The target is the translationally-controlled tumor protein homolog from Aspergillus.

Target sequence: MIIYKDIISGDEVLADTYNLQTVDNVFYQCDCKKYLKSTNEDFELEGANPSAEDGGDEGGEGEKVMVHDIEDQFRLVWLKPEEGLKPSKEAFKGHLKTYMKKVLEALTKKGAPAETIDEFKKAAPGAVKKVLANYDNYDVLMGQSMDGDAMHVLIDFREDGVTPYATLWKHGLEEMKV

Starting binder: SKAEEEFEILLYKERARSLLEKIMRLMKQMGMATDEEAREAMKELEKMLAKYDREQAKELVAGLMGTHKAVMARKAQ

Computed backbone of the complex, before any changes:
């Protein structure tokens, strides 16, 4: 099993247990699954109302949230637009300029093969244009550390309207065999 | 199964909410809607979703996807 870590933040953000596709020589993409998750997850709440034991649907804490499997597994942080957390398109463009520079610096510093660096340099400009053109359609997530200079994970939906898929920058990821 | 169909209904309803929120946010950015109009649109959506079955929710999602694409295209001009 391979875990993928953000080369800037060190956050774990992906694994090869997701059926990864390489897109435009610069992205990994994979379908996600959504499911309902209880907000009072792994712990029985001591001092909770006894009626809350049966499913957490009572006592005003029975709220369940719909989450993406990748989001839950890697504790990604959704930048909710209704909370004002999703960057504007202009802010995201500025982030990408900084991000591209930092990825290139990280690849160079770790001695990545010249072919890998050339692949990134060649493919990245067109890919940035595509991402910006589609930006308003994305849900935007960050790694657990919320490092503003690190990768933003982009969620869109397939043509069926309900199958989400994630897009990540291939060259911003480092493999960790586990 | 019945449980899978019920979950699918929830998926389509959640997707519809997300799409309308995206549409209204874009329209506000373009000066084509106010905050009050966005809140009212979300209230009307909730009334519709309360009555909708799976096929109605699915059709609504398809329509909202088309509207969202149209609004994105207009903003890009």
């Amino acid at each position: 099993m391979i875990i993928y870590k953000d080369i800037i933040s060190g956050d774990e953000v992906l694994a090869d247990t997701y059926n990864l596709q390489t897109v435009d020589n610069v992205f990994y993409q994979c379908d996600c699954k959504k499911y309902l998750k209880s907000t009072n997850e792994d712990f029985e709440l001591e001092g909770a109302n006894p009626s809350a034991e049966d499913g957490g649907d009572e006592g005003g804490e029975g709220e369940k949230v719909m989450v993406h499997d990748i989001e839950d597994q890697f504790r990604l942080v959704w930048l909710k637009p209704e909370e004002g957390l999703k960057p504007s398109k202009e802010a995201f463009k500025g982030h990408l300029k900084t991000y591209m520079k930092k990825v290139l610096e990280a690849l160079t510093k770790k001695g990545a093969p010249a072919e890998t660096i050339d692949e990134f340099k060649k493919a990245a400009p067109g890919a940035v244009k595509k991402v910006l053109a589609n930006y308003d359609n994305y849900d935007v997530l960050m790694g657990q550390s919320m490092d503003g200079d690190a990768m933003h994970v982009l969620i869109d939906f397939r043509e069926d309207g309900v199958t989400p898929y994630a897009t990540l920058w291939k060259h911003g990821l480092e493999e960790m065999k586990v | 199964s019945k449980a899978e169909e019920e979950f699918e209904i929830l998926l389509y309803k959640e997707r519809a909410r997300s799409l309308l929120e995206k549409i209204m946010r874009l329209m506000k950015q373009m000066g084509m809607a106010t905050d009050e109009e966005a809140r009212e649109a979300m209230k009307e959506l909730e009334k519709m979703l309360a009555k909708y079955d799976r096929e109605q929710a699915k059709e609504l999602v398809a329509g909202l996807m088309g509207t969202h694409k149209a609004v994105m295209a207009r903003k890009a001009q």

All structures and outcomes here are computed rather than measured, and each shift in binding reflects how a model judges that variant's predicted interface.

## Trial 1: L26Y and K69Q

Binder L26, in helix 1, rests against target D136, while binder K69, in helix 3, has no consistent partner. Together, L26Y and K69Q come out far behind in the prediction, so the starting design remains the incumbent. The variant has no reliable placement on the target, and the loss cannot be assigned to either change.

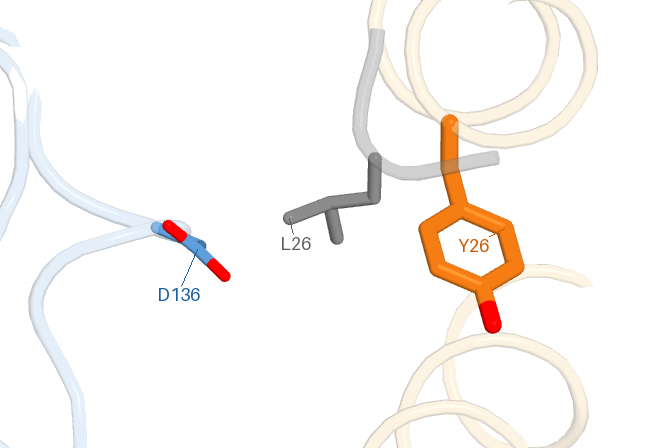
L26Y beside target D136, with the old side chain in gray, the new one in orange and the target in blue. Each close-up shows one of several predicted models, with close polar atoms joined by dashes; the text follows the consensus of the predictions, so the two can differ.

## Trial 2: R15Y

R15Y replaces a helix 1 arginine that lies against target F157 and G161 and hydrogen bonds to the G161 backbone. The predicted effect is strongly negative. No dependable binding mode emerges, possibly because a rigid ring cannot reproduce arginine's reach to that backbone.

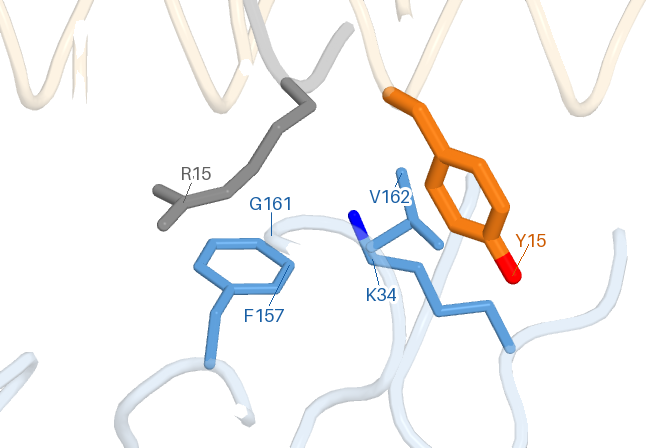
R15Y with target K34, F157, G161 and V162.

## Trial 3: E21N

Binder E21, in helix 1, sits near target E82, another negative charge, and E21N makes it shorter and neutral. The calculation heavily disfavors the change and cannot place the binder with confidence. Removing a repulsion might be expected to help, so the contacts do not explain this result.

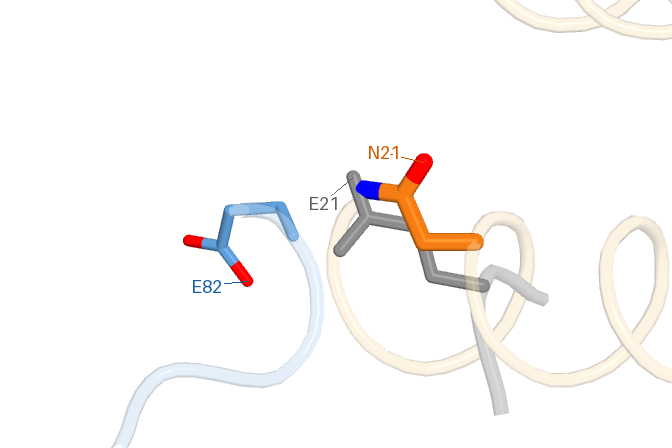
E21N near target E82.

## Trial 4: M65F

M65F puts an aromatic ring in helix 3, where methionine touches target G161. The modelled interaction gets much weaker, and the docking becomes uncertain. A flexible methionine may fit against this glycine-containing loop in a way that the bulkier ring cannot.

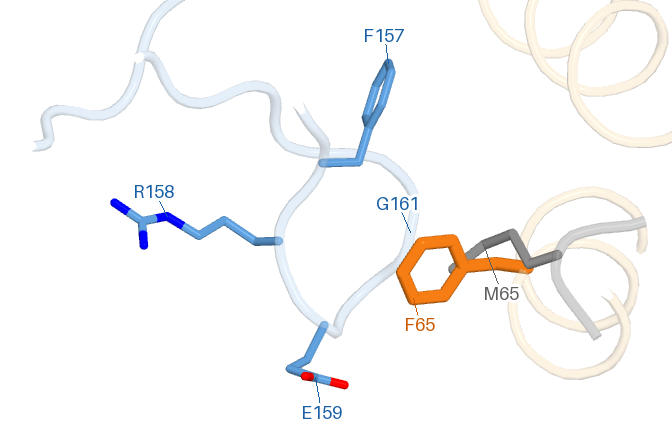
M65F with target F157, R158, E159 and G161.

## Trial 5: Y12E

In helix 1, binder Y12 leans on target V162. Y12E falls far behind the incumbent in the prediction, with no trustworthy pose. The likely cost is losing an aromatic cover for the valine while bringing a negative charge toward an already acidic loop.

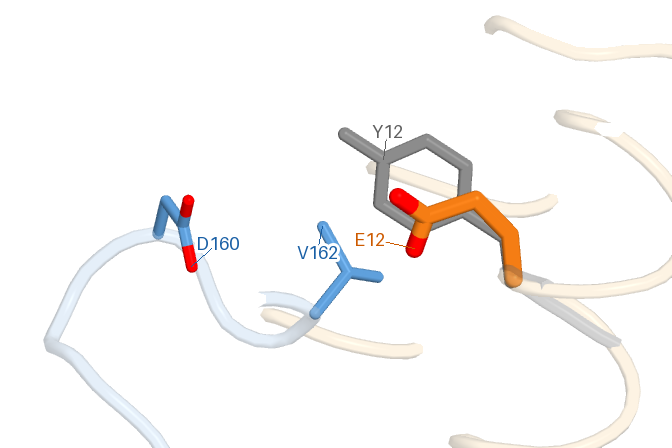
Y12E laid onto the incumbent's pose, with target D160 and V162.

## Trial 6: F7S

F7S shrinks a residue early in helix 1 that contacts target strand residues K34, Y35, L36 and M66. The change has a large negative predicted effect. The binder's position is no longer well defined, plausibly because a small polar serine leaves this greasy patch uncovered.

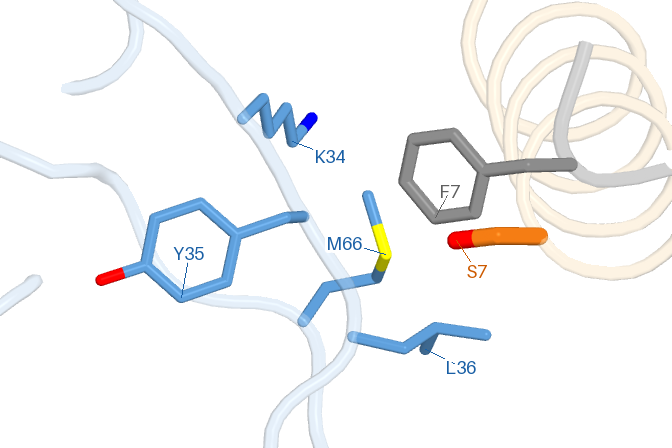
F7S with target K34, Y35, L36 and M66.

## Trial 7: F7Q and L11I

F7Q replaces the same ring on target K34, Y35, L36 and M66, and L11I alters the leucine one turn along, which touches target K34 and M66. The pair is strongly disfavored by the calculation and yields no convincing complex. Losing the ring could be enough, as trial 6 suggests, but the isoleucine's share is unknown.

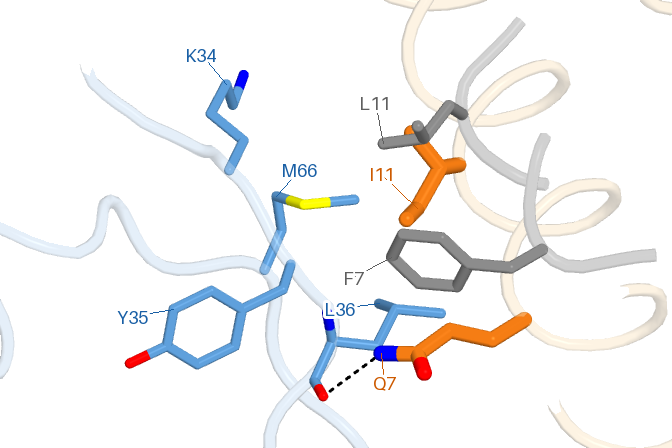
F7Q and L11I with target K34, Y35, L36 and M66.

## Trial 8: R15F

With R15F, a purely hydrophobic ring replaces the arginine that meets target F157 and bonds to the backbone of target G161. The modelled interaction weakens sharply, leaving no reliable pose. Phenylalanine's side chain cannot donate that hydrogen bond, and any ring contact with F157 apparently fails to compensate.

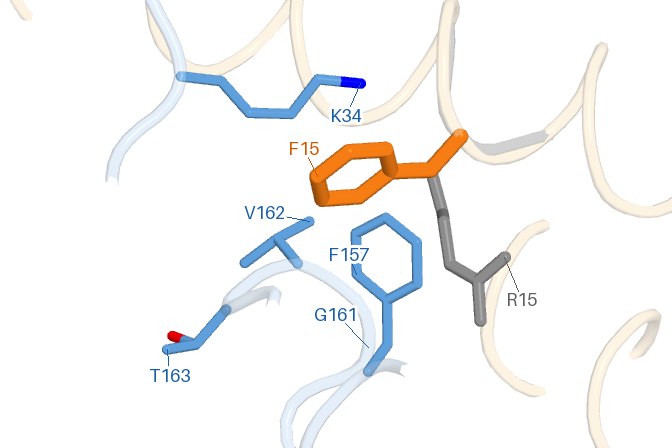
R15F laid onto the incumbent's pose, with target K34, F157, G161, V162 and T163.

## Trial 9: S18Q and H68L

S18Q lengthens a helix 1 residue with no regular target contact. H68L replaces a helix 3 histidine that touches and hydrogen bonds to target N137. The variant comes out far ahead in the prediction and becomes the incumbent, carrying both changes forward.

The new contacts are light: binder Q18 grazes target F157, and binder L68 only brushes target N137. Both new residues generally favor helices more than those they replace, which may steady the binding face. The contacts alone do not account for the gain, and neither change can be credited separately.

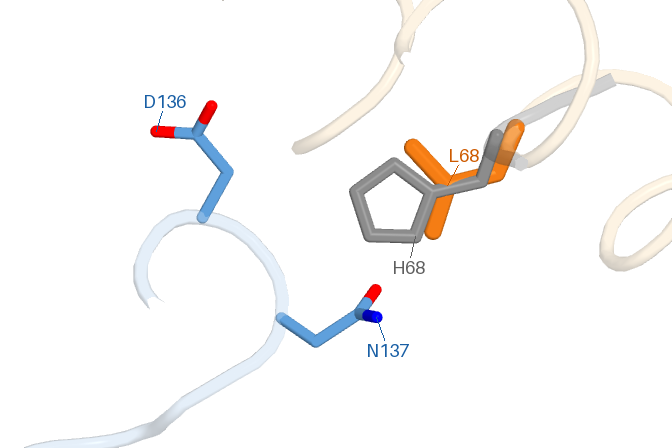
H68L with target D136 and N137.

## Trial 10: L26Y

L26Y now appears alone, replacing the helix 1 leucine that rests on target D136. Against the new incumbent, the predicted effect is strongly negative, and leucine stays. Binder Y26 keeps the contact with D136 and even adds a hydrogen bond to its backbone. The larger ring may fit poorly, which would agree with trial 1, but the contacts show no clear cause.

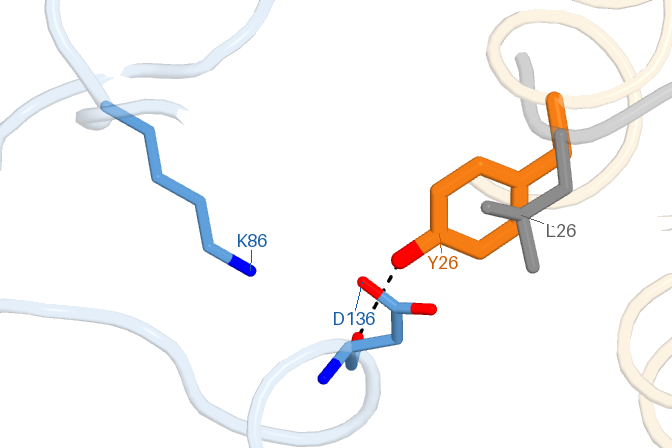
L26Y with target K86 and D136.

## Trial 11: E37I

Binder E37 lies in helix 2 and makes no lasting contact with the target. E37I is favored by the calculation and joins the incumbent. The isoleucine has no regular target partner either, and contacts disappear elsewhere, between binder F7 and target K34 and between binder R15 and target V162. These losses do not explain the gain, though an indirect effect on the binder's fold or charge is possible.

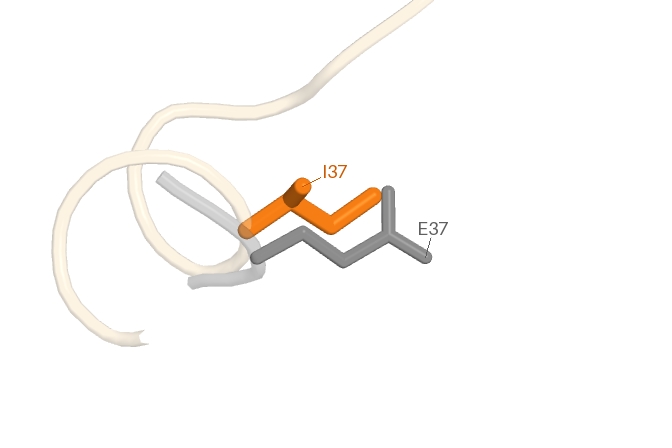
E37I, with no target residue close enough to be drawn.

## Trial 12: Y12K and R25H

Y12K and R25H both alter helix 1, where the tyrosine covers target V162 and the arginine lies along target P81. The modelled interaction becomes far weaker, and neither change is kept. The binder cannot be placed reliably. Losing the tyrosine echoes trial 5, but either change could be responsible.

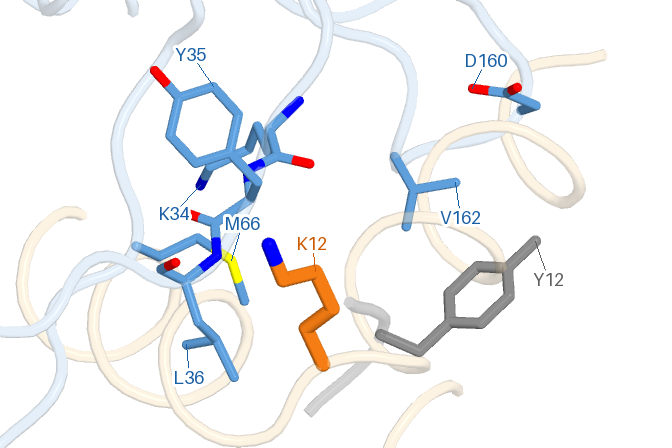
Y12K laid onto the incumbent's pose, with target K34, Y35, L36, M66, D160 and V162.

## Trial 13: R25E

R25E reverses the charge of the binder residue that contacts target P81. The prediction puts it far behind the incumbent. Binder E25 finds no stable partner, and binder M72 loses touch with target N134. Glutamate probably lacks the reach to lie against the proline, and neighboring target E82 may repel it.

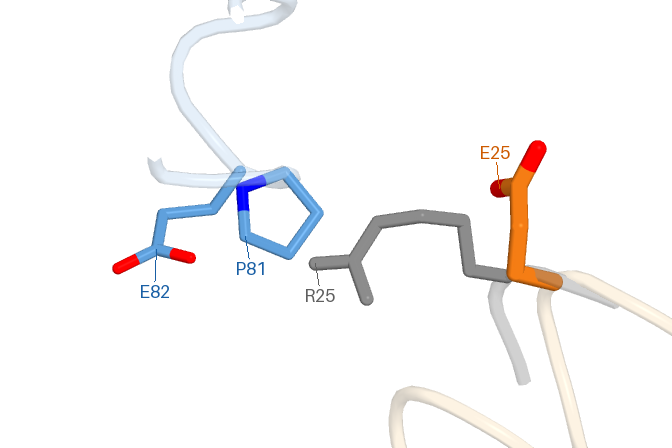
R25E with target P81 and E82.

## Trial 14: E14D

In helix 1, binder E14 sits against target M66, and E14D keeps its charge while shortening it by one carbon. The modelled interaction gets stronger, making this variant the incumbent. Binder D14 trades the M66 contact for a salt bridge with target K34. The shorter side chain seems to hold its carboxylate where the lysine can pair with it.

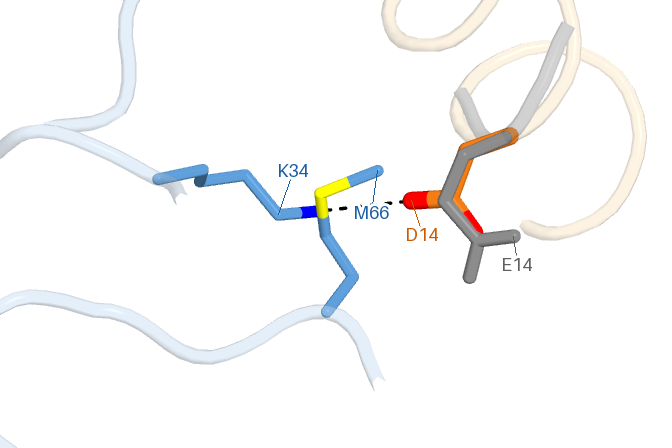
E14D with target K34 and M66.

## Trial 15: R15V

R15V puts a short, branched side chain where arginine contacts target F157 and G161 and bonds to the G161 backbone. The calculation strongly disfavors it, so the incumbent stands. No well-supported pose remains. Like tyrosine and phenylalanine, valine probably cannot match arginine's combination of length, flexibility and hydrogen bonding.

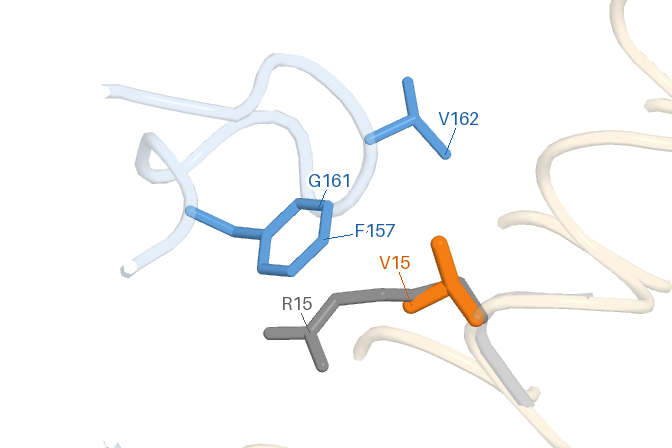
R15V laid onto the incumbent's pose, with target F157, G161 and V162.

## What the predictions favor

The best design carries E14D, S18Q, E37I and H68L. It comes out far ahead of the start in the prediction, and its interface is modelled with confidence.

Final binder: SKAEEEFEILLYKDRARQLLEKIMRLMKQMGMATDEIAREAMKELEKMLAKYDREQAKELVAGLMGTLKAVMARKAQ

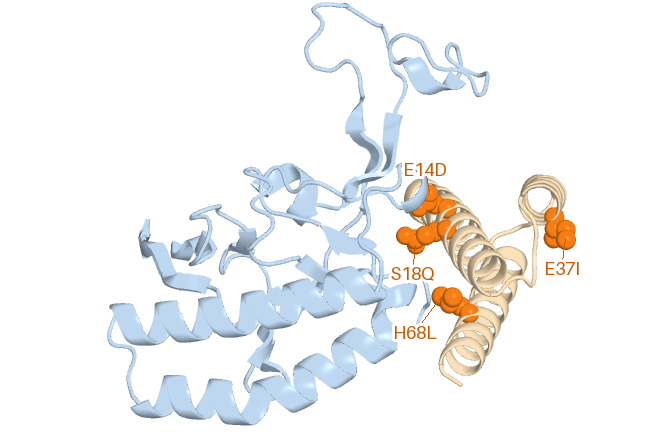
The final complex, with the target in pale blue, the binder in pale orange and the side chains that differ from the start as orange spheres.

Helix 1 carries most of the modelled interface. Against the target's strands, the predictions favor large hydrophobic residues with a short acid beside them. Binder F7 covers target L36 and M66, binder L11 meets target K34, M66 and V162, and binder D14 pairs with target K34.

Around target residues F157 to V162, they favor tyrosine at binder position 12 and arginine at 15. Both combine close contact with hydrogen bonding to the target backbone, at D160 and G161 respectively. Binder V61 and a flexible M65 approach the same glycine from helix 3.

Further along, binder Q18 touches target F157 and, in the final model, hydrogen bonds to target D139. Binder K22 forms a salt bridge with that aspartate and bonds to the backbone of target N137, while the long binder R25 lies on target P81. Nonaromatic hydrophobic residues, binder L26, L68 and M72, together cover target N134, D136 and N137, and binder K75 pairs with target D136. Binder K22, V61, M72 and K75 are never varied, so their roles rest on the modelled structure alone.

The calculation disfavors polar replacements for binder F7, charged ones for Y12, aromatics or valine at 15, an acid at 25, tyrosine at 26 and phenylalanine at 65. Contacts are nonetheless an incomplete guide: removing an apparent repulsion with E21N and gaining a hydrogen bond with L26Y both weaken the predicted interaction greatly, while E37I strengthens it from outside the interface.